Designing a minibinder against a Campylobacter AMP-binding enzyme

A tyrosine on a short helix is the landmark of this site on an AMP-binding enzyme from Campylobacter upsaliensis. It offers a binder a broad ring to pack against and a hydroxyl for hydrogen bonding.

The target sequence, possibly a single domain of the enzyme, is: ELGEIEAVLNSHEKIKNSACIFKDDKLIAFYESEEELDLKGFCKQKLPPYMIASSFVRVEKFTLNANGKIDRKILSERA

The starting design, a helical minibinder of 86 residues, is: SEAEVRRLERRLARLVRNVKRAAREGDEEDAERYFSRWQRVAERLTEIDGSRETDRQLHRDFLALARMLQELEEEEEEEEEEEEED

The two are predicted to dock like this:
Amino acid sequence: ELGEIEAVLNSHEKIKNSACIFKDDKLIAFYESEEELDLKGFCKQKLPPYMIASSFVRVEKFTLNANGKIDRKILSERA
Amino acid sequence: SEAEVRRLERRLARLVRNVKRAAREGDEEDAERYFSRWQRVAERLTEIDGSRETDRQLHRDFLALARMLQELEEEEEEEEEEEEED
């Protein structure tokens, strides 16, 4: 499930947090980092091919919802 | 073998139906349990059949199932937000 992908992304030393969103039948991985990263190869080393996100989008800071969790509704609007 | 590939494919199809049913019923625990089983079977299938066709099919099924799980999680978050606002 998406938690496995997010866990792999979070294992990257330059990623502070991550969230996967679905839009237009594609999986988009957002990652919070101070710099742009090339993550497709990184994920291919750690995840099965069928789990690789279609695109990786950097955010400077995630917006949190009332429960302190990443607000995925806002991310799907940005995708 | 091809026989094992087809057996795994049938098992994956049953698991897809089980996740969908659990998601429709709002049973997040069962949906997660069936999805975890689906993932293990899918990984075994990729080990014995690494074709592009298999990978594409698994990717499509993965996206559909993960979307359903995410939708269940979002519904739970909305309920928690409404309770806190009251």

Nothing here is measured in a lab; the structures and the effect of every change are computed predictions.

The tyrosine is the target's Y50. At the start it is surrounded by W38, A42 and T46 from the binder's second helix and L58, H59 and F62 from its third. The third helix continues across a target strand carrying F22. Each variant makes substitutions in the binder and is compared with the working design, the best one so far.

R67Q, in the third helix, is predicted to be beneficial. The arginine lies against target F22 and forms a salt bridge with target D25. Glutamine keeps the first contact and gives up the second, while binder F62 now reaches F22 and binder Q70 hydrogen-bonds to its backbone. A closer fit along the strand may be worth more than the ion pair. R67Q enters the working design.

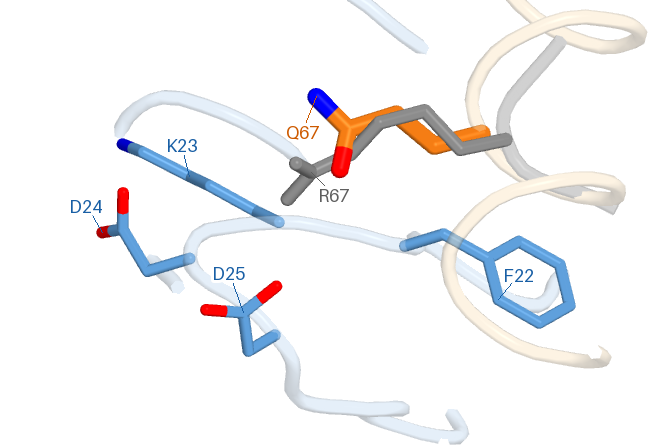
R67Q near target F22 and D25, with the old side chain in gray, the new one in orange and target residues in blue. The close-ups each come from a single predicted structure, whose polar contacts are dashed; the text follows the consensus of the predictions, so the two can differ.

Together, A66T, Q67A and E81N are predicted to be severely damaging. Binder A66 and Q67 both rest on target F22, while E81 has no steady partner. Threonine may crowd the ring and alanine may leave it uncovered, but the variant cannot be placed reliably on the target, so these are guesses.

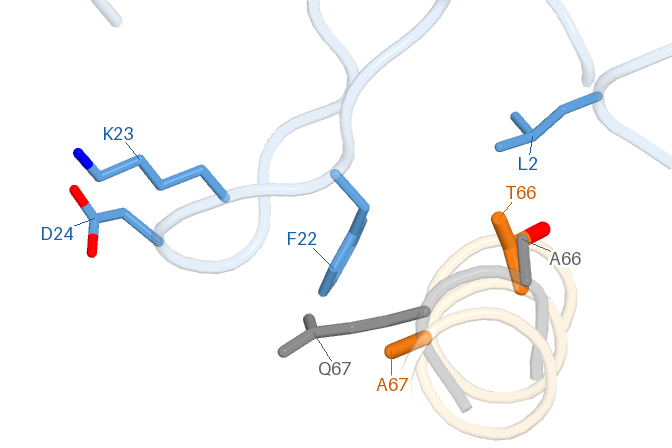
A66T and Q67A beside target L2, F22, K23 and D24.

The single substitution Q70E is predicted to be deleterious, and the binding position becomes uncertain. Glutamine hydrogen-bonds to the backbone of target F22. Its amide can donate a hydrogen bond and a charged glutamate cannot, which may explain the loss.

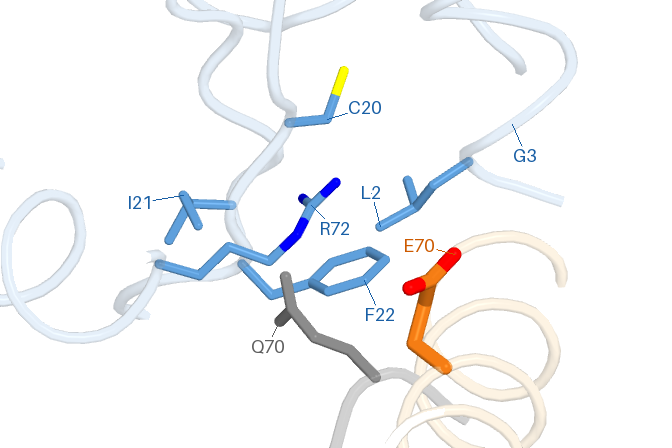
Q70E with target C20, I21, F22 and R72.

Pairing F62W with Q70H is predicted to be damaging. Binder F62 sits among the target's hydrophobic I5, F22, Y50 and M51, and the larger tryptophan trades F22 for L27. Histidine touches F22 but lacks the glutamine's backbone hydrogen bond. Either change could be responsible.

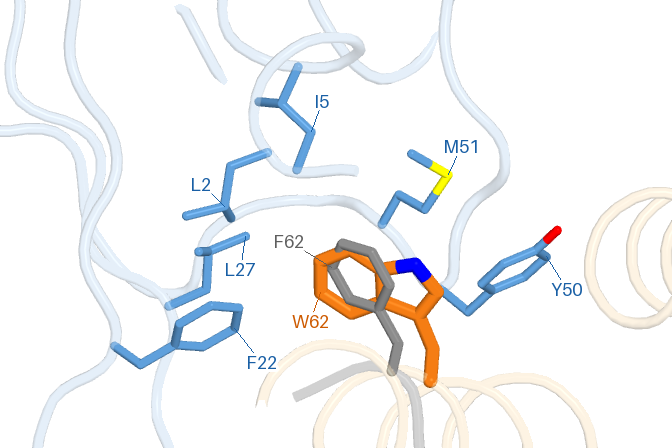
F62W among target I5, F22, L27, Y50 and M51.

When F62W is combined with E43F, the result is predicted to be strongly deleterious. Binder E43, in the second helix, only grazes target Y50. Two bulkier rings near the tyrosine may be too much, though no dependable complex emerges to show a clash.

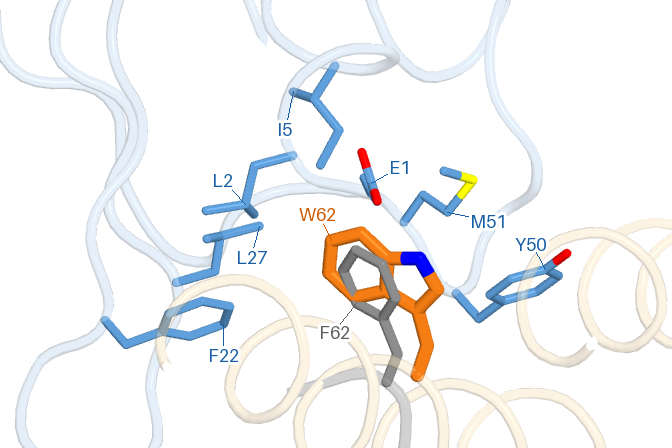
F62W with target E1, I5, F22, Y50 and M51.

A variant with E43L and H59E is predicted to be severely damaging. Binder H59 lies against target Y50 and hydrogen-bonds to its backbone. A carboxylate would be a poor partner for backbone carbonyls there, but the variant's placement is uncertain and the leucine may share the blame.

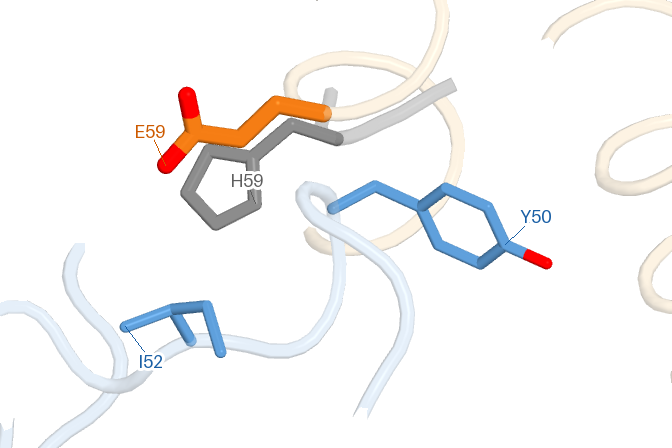
H59E next to target Y50 and I52.

H59R is predicted to be strongly advantageous. Arginine keeps both the packing and the backbone bond at target Y50, then adds hydrogen bonds to the backbone of I52 and to S54 in the following loop. Its length and hydrogen-bond donors appear well matched to this stretch of the target. The working design takes on H59R.

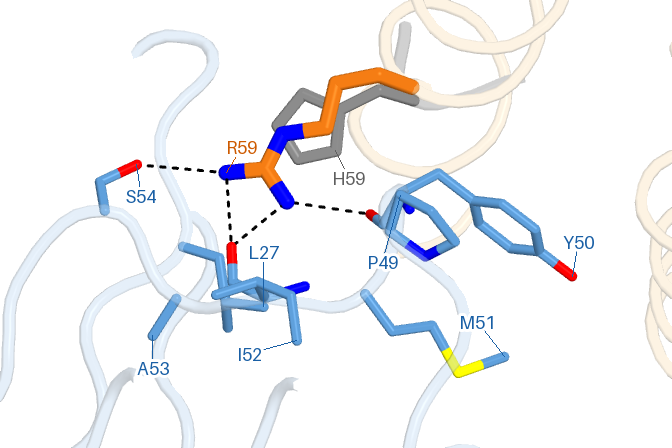
H59R alongside target Y50, M51, I52 and S54.

On its own, E43T is predicted to be neutral. It removes a negative charge close to target E4, and the threonine packs against target P48 and hydrogen-bonds to Y50. These contacts look helpful and do not explain the lack of gain. The substitution is not kept.

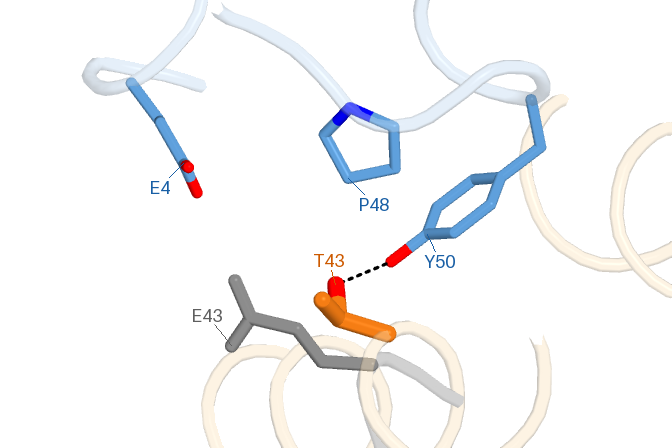
E43T near target E4, P48 and Y50.

The combination of D55V, L58V and Q70M is predicted to be deleterious. Both valines touch target Y50, and methionine lies against target L2 and F22. However, binder D55 had been hydrogen-bonding to the backbone of Y50, and Q70 to that of F22. Greasy contacts may not make up for those bonds, though the three effects cannot be separated.

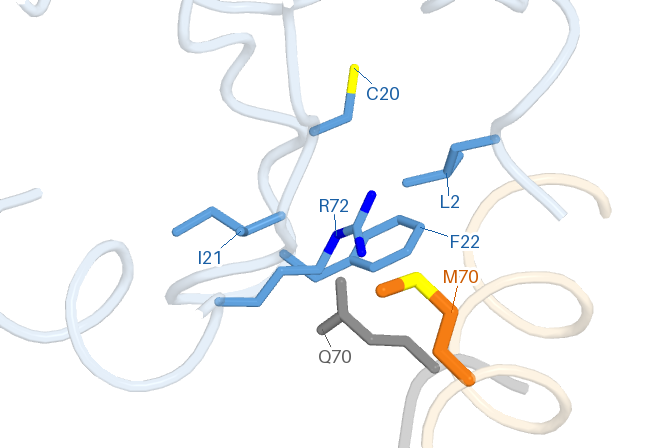
Q70M with target L2, I21, F22 and R72.

Q67R with D86Q is predicted to be highly damaging. The salt bridge to target D25 returns, while binder F62 loses target F22 and binder L63 loses D25. Position 86, at the binder's tip, has no steady contact either way. The arginine is therefore the likelier cause, in keeping with the earlier gain from removing it.

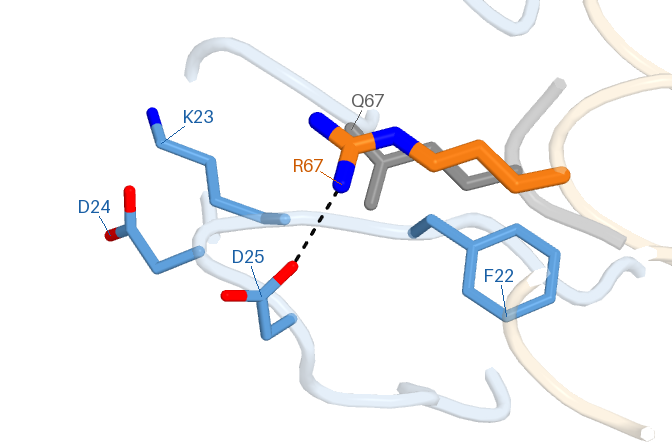
Q67R beside target F22, K23, D24 and D25.

Taken together, F35L, Q39M and L58Y are predicted to be deleterious. Leucine preserves the contact with target L2, and tyrosine the one with target Y50. Where Q39 by now only brushes the target, methionine packs against M51 and bonds to Y50 through its own backbone. The contacts give no clear reason for the decline.

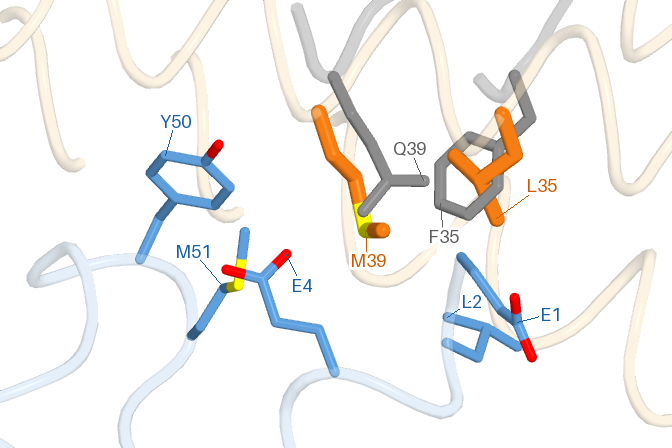
Q39M and F35L with target E1, L2, Y50 and M51.

E84D is predicted to be tolerated, with no real gain. The glutamate, near the end of the third helix, scarcely reaches target N67, and the shorter aspartate has no steady partner. Little seems to be at stake here, and the working design stays as it is.

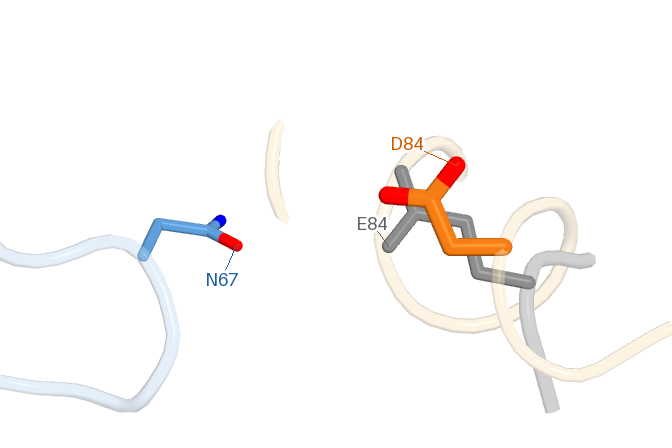
E84D near target N67.

As a set, E43T, D55A and E74I are predicted to be beneficial. Threonine again meets target P48 and Y50, and alanine gives up the bond from D55 to the Y50 backbone. Isoleucine packs against target R72, where E74 had no steady contact, and binder Q70 gains contacts with target I21 and the backbone of C20. Since E43T alone is neutral, the gain probably needs one or both of the others. All three are carried forward.

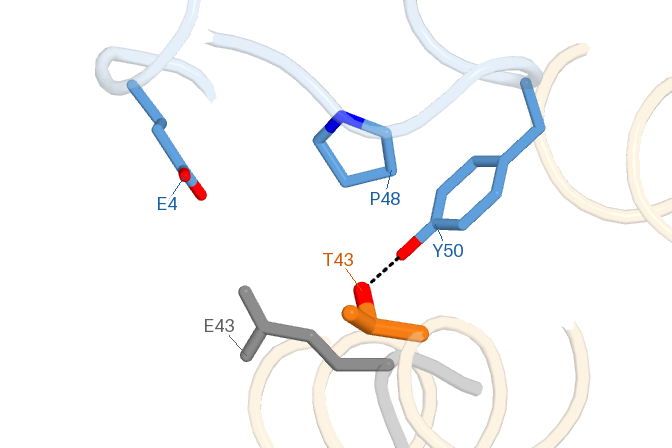
E43T with target E4, P48 and Y50.

A variant carrying Q39R, F62V and L69F is predicted to be strongly deleterious. Arginine gains a salt bridge with target E4 but loses M51 and Y50, and the new phenylalanine touches target E1. Valine keeps only Y50 from the hydrophobic cluster that F62 occupied, while binder T43 loses its hold on P48 and Y50. An underfilled core is a plausible cause, though F62V is not tested alone.

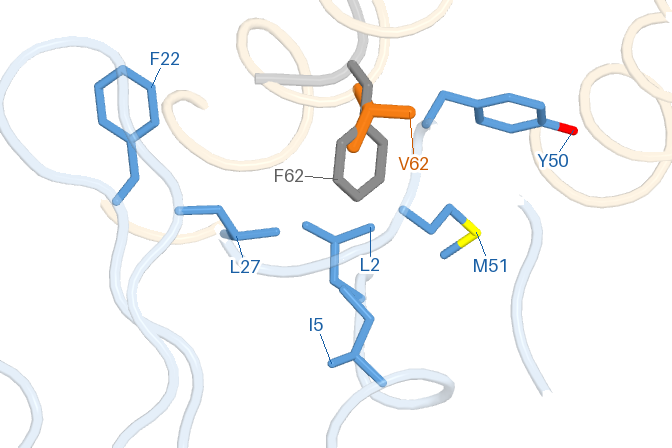
F62V among target I5, F22, L27, Y50 and M51.

T46N, in the second helix, is predicted to be damaging. Threonine packs against target Y50, whereas asparagine merely skims P49. Binder Q39 and T43 also lose contacts, suggesting that the compact, branched threonine helps seat this helix against the tyrosine.

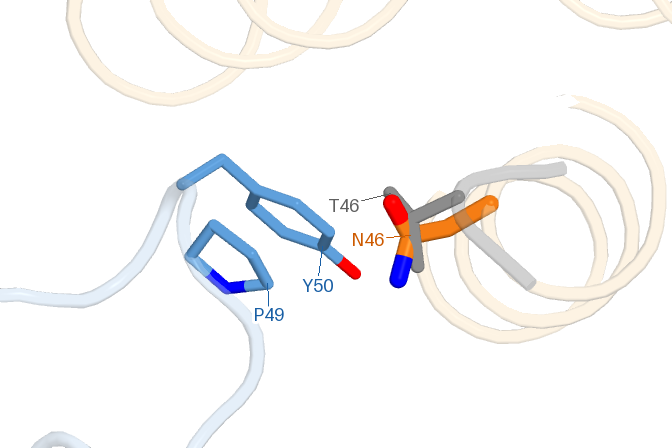
T46N beside target P49 and Y50.

Q39I and L58I together are predicted to be advantageous. Binder I39 retains the contact with target M51 and its own backbone bond to Y50, and adds packing against target E1. I58 rests on Y50, which the leucine by now hardly reaches. Branched hydrophobic side chains may fit more snugly here, although neither can be credited alone. Both join the working design.

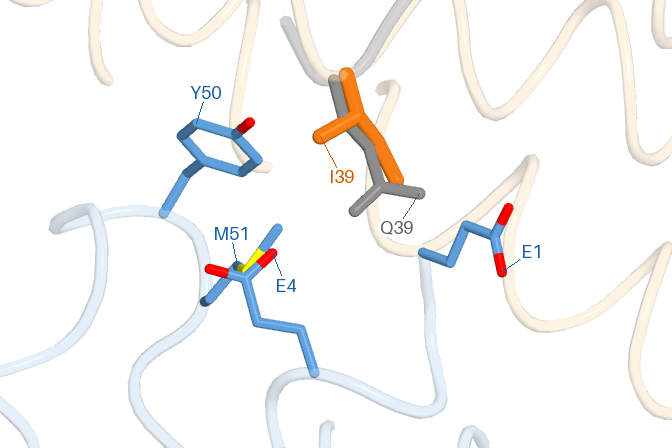
Q39I with target E1, E4, Y50 and M51.

The trio L63Q, A66P and Q67Y is predicted to be severely deleterious. All three original residues touch target F22, and L63 also covers D25, K26 and L27. Glutamine makes that patch more polar, proline tends to disrupt a helix, and tyrosine adds bulk. With no reliable complex to inspect, the cause remains open.

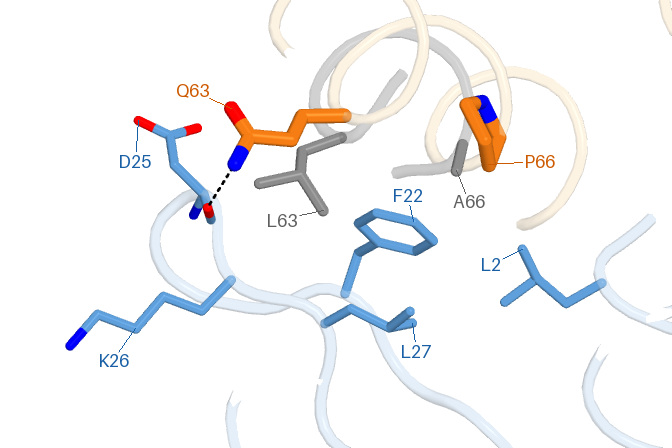
L63Q and A66P with target F22, D25, K26 and L27.

The best design overall carries Q39I, E43T, D55A, L58I, H59R, R67Q and E74I. It is predicted to be far better than the start, and its interface is modelled with confidence.

Its sequence is: SEAEVRRLERRLARLVRNVKRAAREGDEEDAERYFSRWIRVATRLTEIDGSRETARQIRRDFLALAQMLQELEIEEEEEEEEEEED

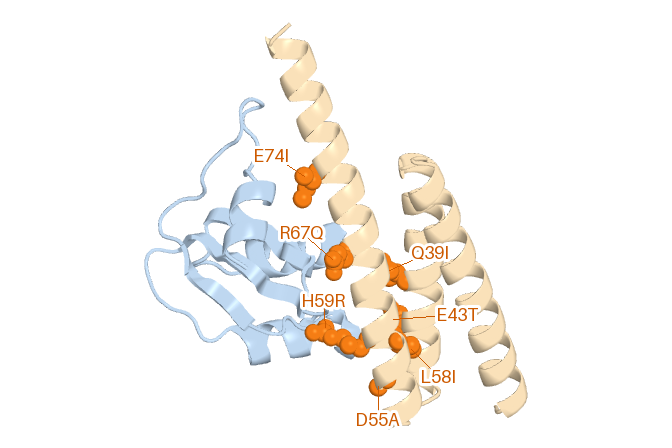
The final complex, with the target in pale blue, the binder in pale orange and side chains that differ from the start as orange spheres.

The predictions favor a binder that encloses target Y50 and covers target F22. Around the tyrosine, that means close packing from binder W38, I39, A42 and I58, with threonine at 46 and, less critically, at 43. The clearest single gain is arginine at 59, which hydrogen-bonds along the target from Y50 to S54. Phenylalanine at 62 links the two target rings, and no variant with a larger or smaller residue there does as well.

Along the strand, the predictions favor leucine at binder position 63, a small alanine at 66, and neutral glutamines at 67 and 70, the latter bonding to the target backbone. Isoleucine at 74 adds packing against target R72. They argue against glutamate at 70 and probably at 59, asparagine at 46, and proline within the third helix. They also caution against chasing salt bridges to target D25 or E4, since the variants that gain one lose packing elsewhere and are predicted to fare much worse.